Side-chain requirements for a minibinder against a Rhizobium DUF1476 protein

The chosen site on this DUF1476 domain-containing protein from Rhizobium poses a problem of mixed chemistry. Its helices display aromatic and aliphatic side chains among many acidic and basic ones, so a partner must cover nonpolar surface without stranding charges that would otherwise be solvated. All structures, and all judgements of whether binding rises, falls or holds, are computed rather than measured.

Target sequence: MADLGDRKKAMEDQYFQDAERSIKLKSRMDRLLAQWIAGLIGRDDVAGYGAEITDARFKGGGDAGVLSKAISDLQAAGQNVSEQDVSAKMSEFLVEAAGQP

Starting binder, a 90-residue minibinder: SPRARRRLREAGRGPYAELFPDPEAAELGRAASAVARYLESARGRLPEGASPIEVYRRRLESAPPEEREAVRREFRRFLDRLLRRLERHL

In silico complex, binder last:
């Protein structure tokens, strides 16, 4: 019979593992996305741009914030890229991120 | 990284900051709110009993006055542990 302290620790450990897995995956995706966009918009500071993408994720509530920033930056640089195109790239990068060791 | 933790605090909005009486702890609550919102976006809303953050929130809201600070310390320790594990991936 497990006591309440053991159940609480198991719940917290599961939450930590799930949260860490999610952040790790999305952070990898964000870095891949940032590399792609930085190349299109001529941004030399790729690491700095990656930090901006991550900030948008937290300010904008996840993928939606990243998508909005990506579209805005691409349009500001004169790129004719649709929301569907950016979403497709995000999906491709998510698969690639999931395949990393 | 300290920069990633600061960004989470600055970006965070939500109810968890209001659970702490001092400004420094409230910034930790904002970071927790940002993480919670992110996780809901990534994997959906957890049942109430499966979210430790919500469990701590309810404990704090229901605690007698003499127990509230002990609950806050426990909650703060949990949030510090959570943010330390997450920030190394940012």
């Amino acid at each position: 019979m497990a006591d309440l302290g053991d159940r609480k620790k198991a719940m917290e450990d599961q939450y930590f593992q799930d949260a860490e897995r999610s952040i790790k995956l999305k952070s990898r995706m964000d870095r891949l996305l940032a590399q792609w966009i930085a190349g299109l918009i001529g941004r030399d500071d790729v690491a700095g741009y990656g930090a901006e993408i991550t900030d948008a994720r937290f300010k904008g509530g996840g993928d939606a914030g990243v998508l909005s920033k990506a579209i805005s930056d691409l349009q500001a640089a004169g790129q004719n890229v649709s929301e569907q195109d950016v979403s497709a790239k995000m999906s491709e990068f998510l698969v690639e991120a999931a395949g990393q060791p | 990284s300290p920069r990633a933790r600061r960004r989470l605090r600055e970006a965070g909005r939500g109810p968890y900051a209001e659970l702490f009486p001092d400004p420094e702890a409230a910034e930790l609550g904002r970071a927790a709110s940002a993480v919670a919102r992110y996780l809901e976006s990534a994997r959906g809303r957890l049942p109430e009993g499966a979210s430790p953050i919500e469990v701590y929130r309810r404990r704090l809201e229901s605690a007698p006055p003499e127990e509230r600070e002990a609950v806050r310390r426990e909650f703060r320790r949990f949030l510090d542990r959570l943010l330390r594990r997450l920030e190394r991936h940012l």

Each mutant is compared with the template, the best design up to that point. Mutations always refer to the binder.

(1) R85N is predicted to render the binder far less potent than the template. R85, on helix 5, forms a salt bridge with target E20, whereas the mutant cannot be placed on the target with confidence. Asparagine is neutral and much shorter, so it probably cannot replace that ion pair.

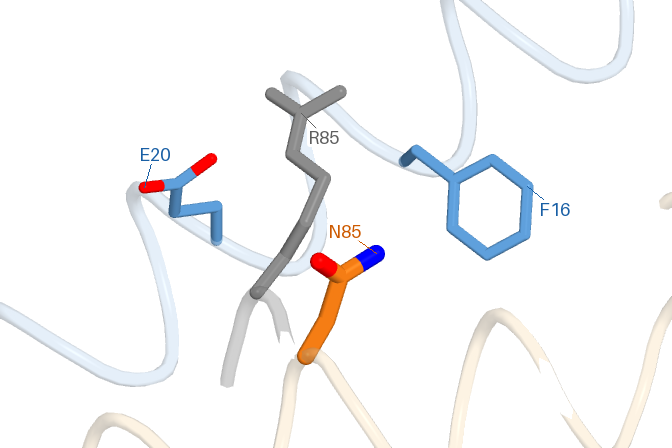
R85N near target F16 and E20, with the old side chain gray, the new one orange and target residues blue. Here and below, any dashes link polar atoms that lie close in one sampled model; the text goes by what most predictions agree on, which may be fewer bonds.

(2) With A11G+R43K+F78W, the binder is expected to bind less avidly. In the template, A11 rests on target F58, R43 pairs with target D18, and F78 lies against target E12, Y15 and F16. Glycine could loosen helix 1 and tryptophan could crowd its neighbours, but no reliable complex emerges and the three effects cannot be separated.

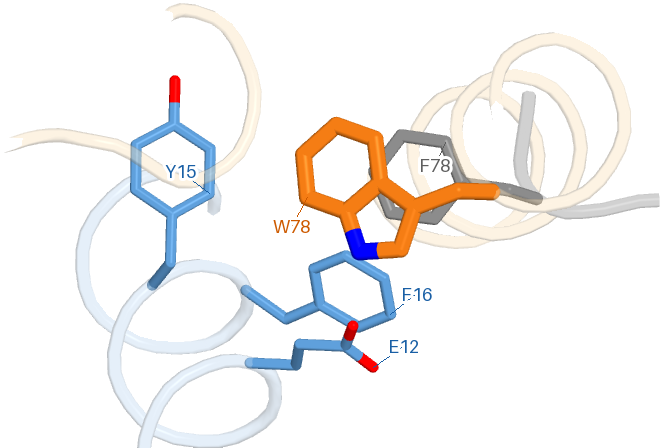
F78W with target E12, Y15 and F16.

(3) Once L82V is in the sequence, affinity is predicted to be much lower. L82 extends from helix 5 onto target Y15 and F16. The mutant's binding mode is uncertain, but valine, shorter and branched close to the backbone, plausibly fits these two rings less well.

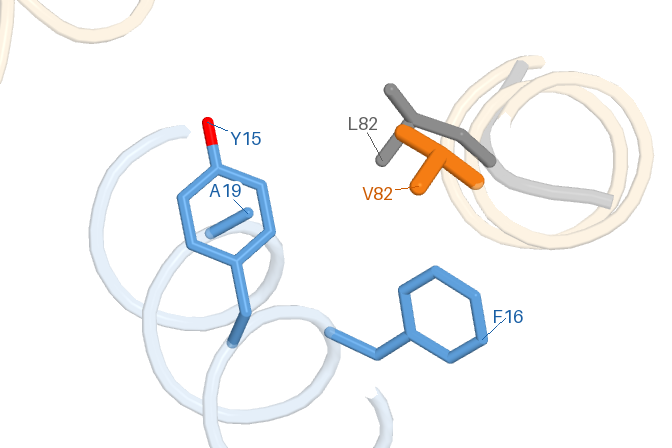
L82V with target Y15, F16 and A19.

(4) Under L90A, the modelled affinity moves sharply downward. The C-terminal leucine touches both I23 and F58 of the target, and its truncation leaves no dependable pose. A methyl group is presumably too small to cover this nonpolar patch.

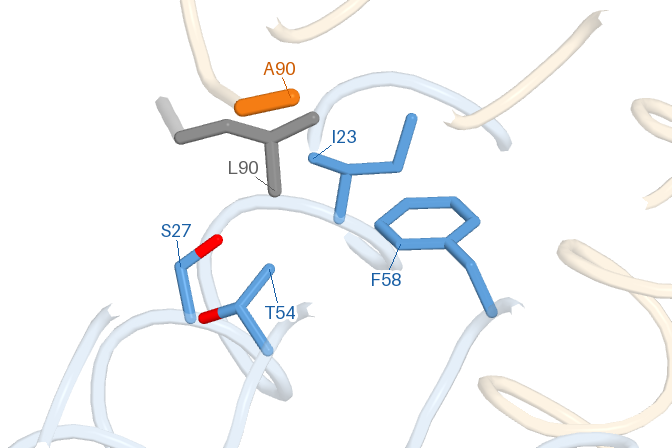
L90A with target I23, S27, T54 and F58.

(5) In the I53E mutant, interaction with the target is expected to be disfavoured. I53, on helix 4, leans on target Y15. Glutamate would bring a strongly hydrated carboxylate to that aromatic contact, a likely cost, although the mutant's position is too uncertain to confirm it.

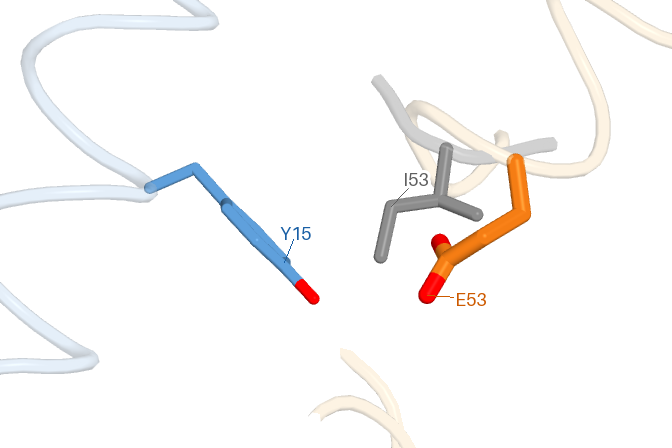
I53E beside target Y15.

(6) Comparing Y38F with the template, the predicted advantage goes to the mutant. Y38, on helix 3, lies among target S22, I23, K26, R57 and F58 and hydrogen-bonds to the S22 backbone. Phenylalanine gives up that bond but keeps all five neighbours, suggesting that the hydroxyl does not repay the cost of its desolvation. Elsewhere, binder S51 gains contact with target Y15 and binder H89 with target I23, while binder R43 leaves target D18 and binder P52 leaves target M11. Y38F is carried forward.

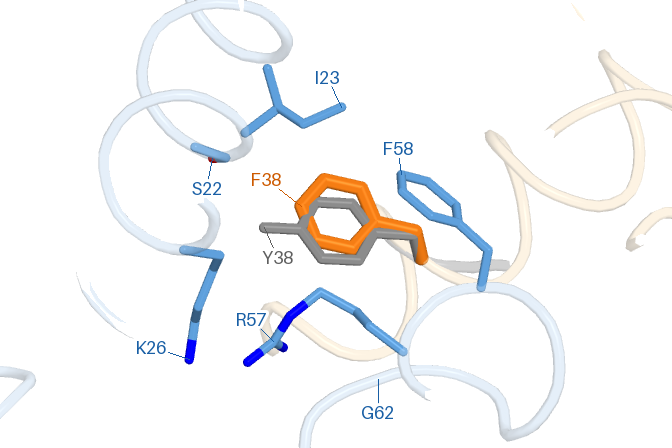
Y38F among target S22, I23, K26, R57 and F58.

(7) L46I+P47R+R81I is expected to render the binder much less potent. The two loop positions have no persistent target contact in this template, whereas R81 forms salt bridges with target E12 and D13 and lies on target F16. Isoleucine cannot pair with those acids, but replacing the proline could also disturb the loop. The mutant lacks a credible pose, and no single cause can be assigned.

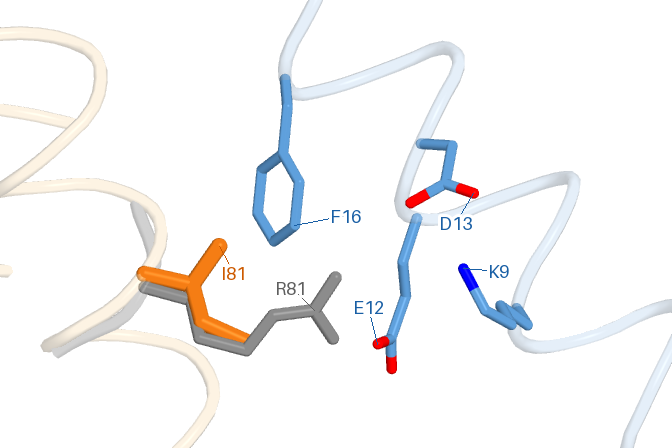
R81I, with the mutant laid onto the earlier pose, near target K9, E12, D13 and F16.

(8) With L46R, the binder is predicted to bind more avidly. Neither residue makes a lasting contact with the target from this loop, so the contacts do not explain the gain. L46R joins the template.

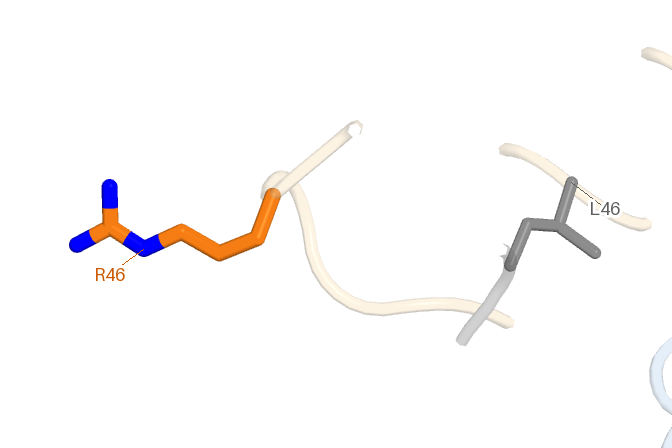
L46R, with the old binder laid onto the new pose and no target residue close enough to draw.

(9) Once L86I is introduced, the computed affinity is essentially unchanged. Isoleucine on helix 5 keeps the leucine's contacts with target A19 and I23 but not with target E20, and binder H89 loses touch with target I23. Either isomer seems to cover the nonpolar surface adequately, and the template retains leucine.

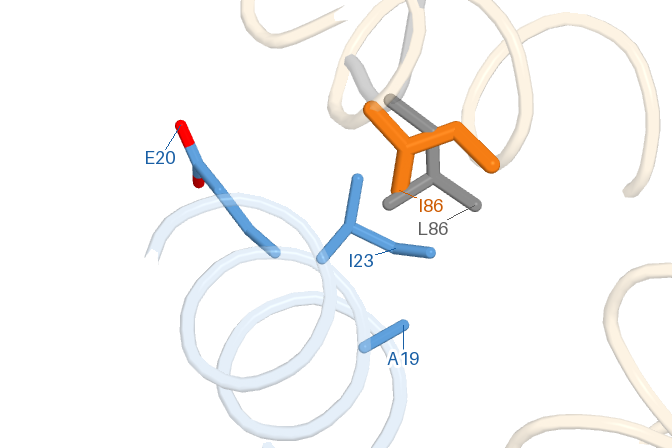
L86I with target A19, E20 and I23.

(10) Under F38W, the predicted affinity moves downward. The indole still meets target I23, K26, R57 and F58, but exchanges packing on target S22 for a hydrogen bond to it. Like tyrosine, it offers a donor yet fares worse than phenylalanine, which suggests that this position prefers a compact, wholly nonpolar ring.

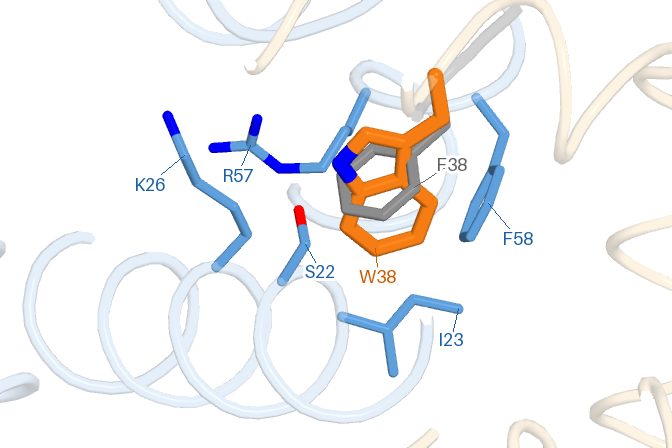
F38W among target S22, I23, K26, R57 and F58.

(11) In the R43K mutant, the modelled interaction is largely unaffected. R43, on helix 3, again forms a salt bridge with target D18 in this template, while lysine only grazes that residue. The ion pair therefore appears to contribute little, and the template is kept.

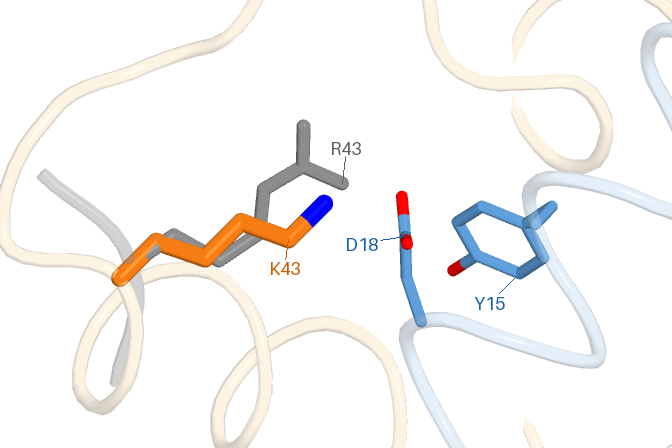
R43K near target Y15 and D18.

(12) Between A34V+F38Y+P52E and the template, the template has a large predicted advantage. A34 only brushes target F58, F38 occupies the site around target I23, and P52 rests on target E12 and Y15. The mutant, which has no trustworthy pose, restores the less favourable hydroxyl, adds bulk to helix 3 and places an acid near target E12. Any of these could contribute.

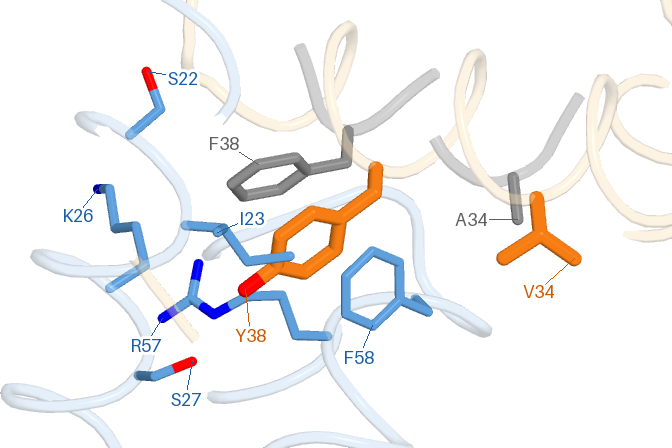
F38Y and A34V, with the mutant laid onto the earlier pose, near target S22, I23, K26, R57 and F58.

(13) F78I is predicted to render the binder less potent. From helix 5, isoleucine still reaches target E12 and F16 but no longer target Y15, and binder Y56 loses its hydrogen bond to target E12. The phenyl ring seems well shaped to span both target aromatics, consistent with the inconclusive loss in the earlier mutant containing F78W.

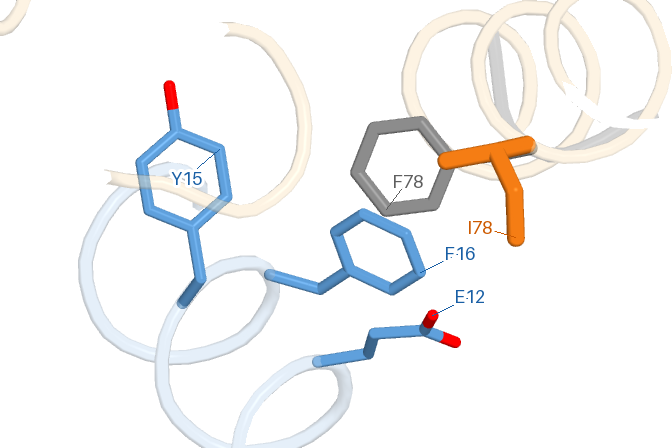
F78I with target E12, Y15 and F16.

(14) With F38L+R43Q+E74K, the binder is expected to bind less avidly. Leucine keeps target S22, I23 and K26 but falls short of target R57 and F58. Glutamine gives up the salt bridge to target D18, and the charge reversal at position 74 removes the one to target K8, which also loses its hydrogen bond from binder Y56. New contacts of binder V35 with target Y15 and binder L39 with target D18 apparently do not compensate. The loss cannot be apportioned among the mutations.

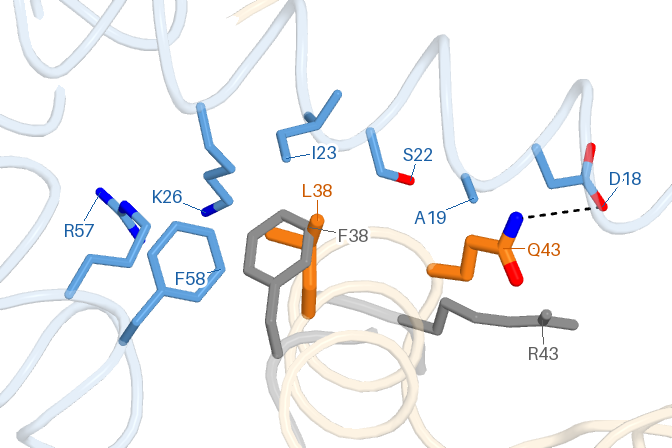
F38L and R43Q near target D18, S22, I23, K26, R57 and F58.

(15) Once L8R is present, affinity is expected to be much lower. L8, on helix 1, lies against target F58, whereas arginine finds no stable partner. Binder A11 also leaves target F58 and binder R7 loses its salt bridge to target D55, with only a contact between binder A42 and target K26 gained. The new charge appears to unseat helix 1.

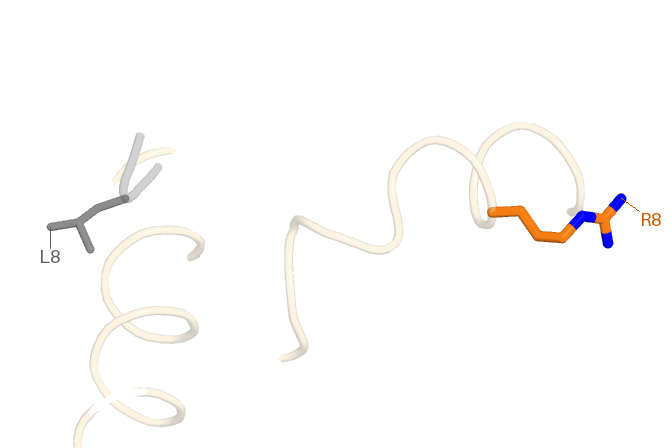
L8R, with the old binder laid onto the new pose and no target residue near enough to show.

(16) Under S41D, the computed affinity hardly moves. S41, on helix 3, hydrogen-bonds to the backbone of target G61, while aspartate merely skims target G61 and G62. That bond seems dispensable, and the template stands.

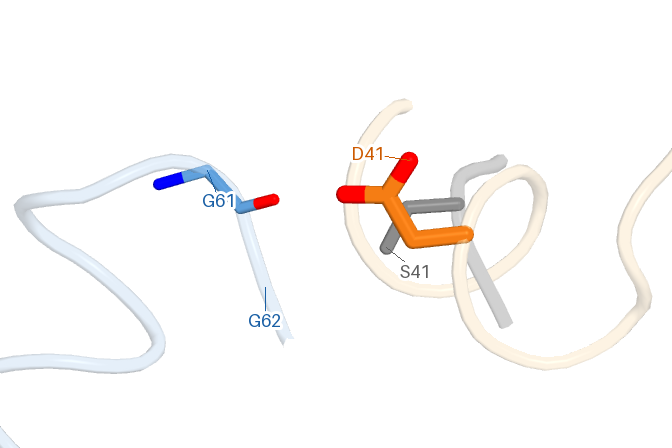
S41D beside target G61 and G62.

(17) In the A36L+R37L+S41A mutant, interaction is predicted to be strongly favoured. All three mutations lie on helix 3. Position 36 loses a marginal contact with target Y15, and position 37 trades a hydrogen bond to the target F58 backbone for a glancing touch. A41 lacks the serine's bond to target G61 but settles on target R57 and F58, with a backbone hydrogen bond to R57. Helix 1 also rearranges: binder L8 and A11 leave target F58, binder R6 pairs with target D55, and binder R7 shifts its packing from target D55 to T54 and bonds to the target A51 backbone. A less polar helix 3 may seat more closely, although no mutation can be credited alone. All three are carried forward.

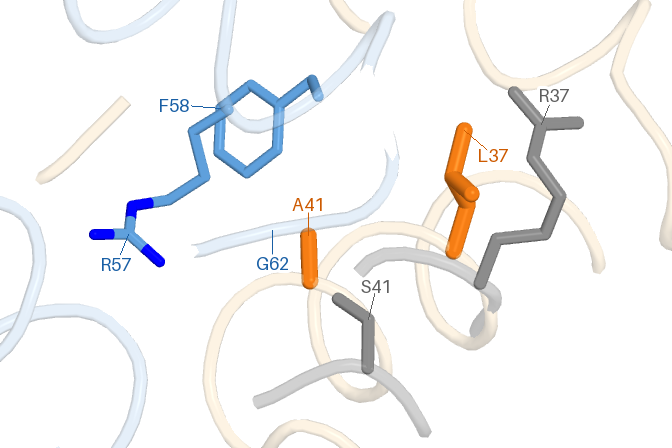
S41A and R37L, with the old binder laid onto the new pose, near target R57, F58 and G62.

(18) Comparing L82F with the template, the predicted advantage lies heavily with the template. The ring retains target Y15 and F16 and adds target A19, but binder L39 loses target I23, and binder R43 loses contact with target S22 and the D18 backbone. The extra bulk may push helix 3 away. Since valine also fares poorly, this position seems to call for the size and shape of leucine.

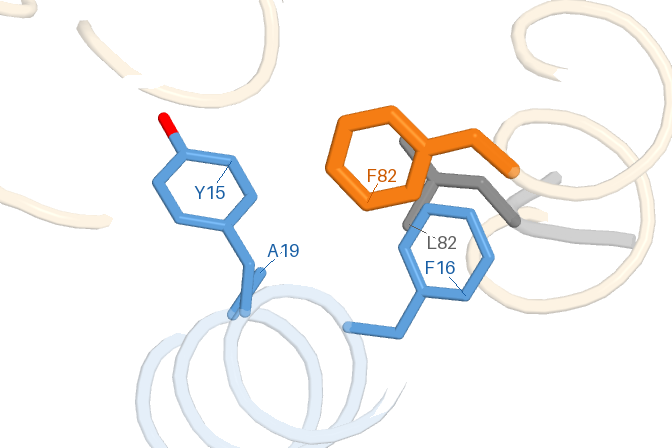
L82F with target Y15, F16 and A19.

The best design is mutant 17, which carries A36L+R37L+Y38F+S41A+L46R relative to the start. It has a confidently modelled interface and is predicted to bind far better than the starting binder.

Final sequence: SPRARRRLREAGRGPYAELFPDPEAAELGRAASAVLLFLEAARGRRPEGASPIEVYRRRLESAPPEEREAVRREFRRFLDRLLRRLERHL

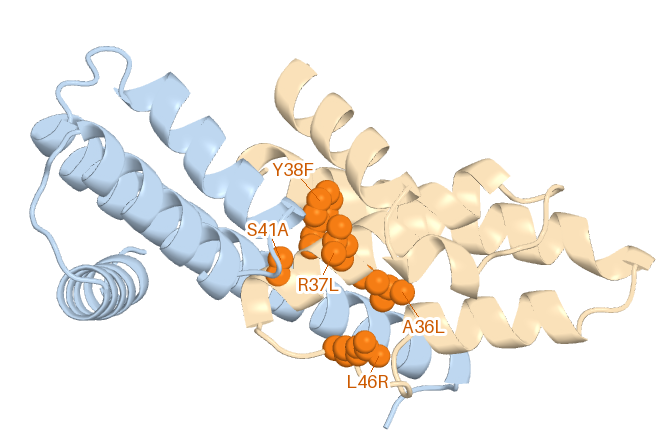
The final complex, with the target pale blue, the binder pale orange and side chains that differ from the start as orange spheres.

The predictions favor a binder that covers two nonpolar patches with closely fitted side chains. Target Y15 and F16 are best met by phenylalanine at binder position 78 and leucine at 82, with a nonpolar residue at 53 against the tyrosine. The patch around target I23 and F58 favors phenylalanine at 38, a side chain as substantial as leucine at 90, and leucine or isoleucine at 86. Alanine at 41 is favored in combination with leucines at 36 and 37, and arginine at 46 helps for reasons the contacts do not reveal.

Around these patches, the predictions favor arginine at binder position 85 opposite target E20. The salt bridges from binder R81 to target E12 and D13, and from binder E74 to target K8, seem worth keeping, although neither position is tested alone. Changes to avoid are charge at 53, arginine at 8 while that position faces target F58, a hydrogen-bonding ring at 38, isoleucine at 78, truncation at 90, and either shrinking or enlarging the side chain at 82.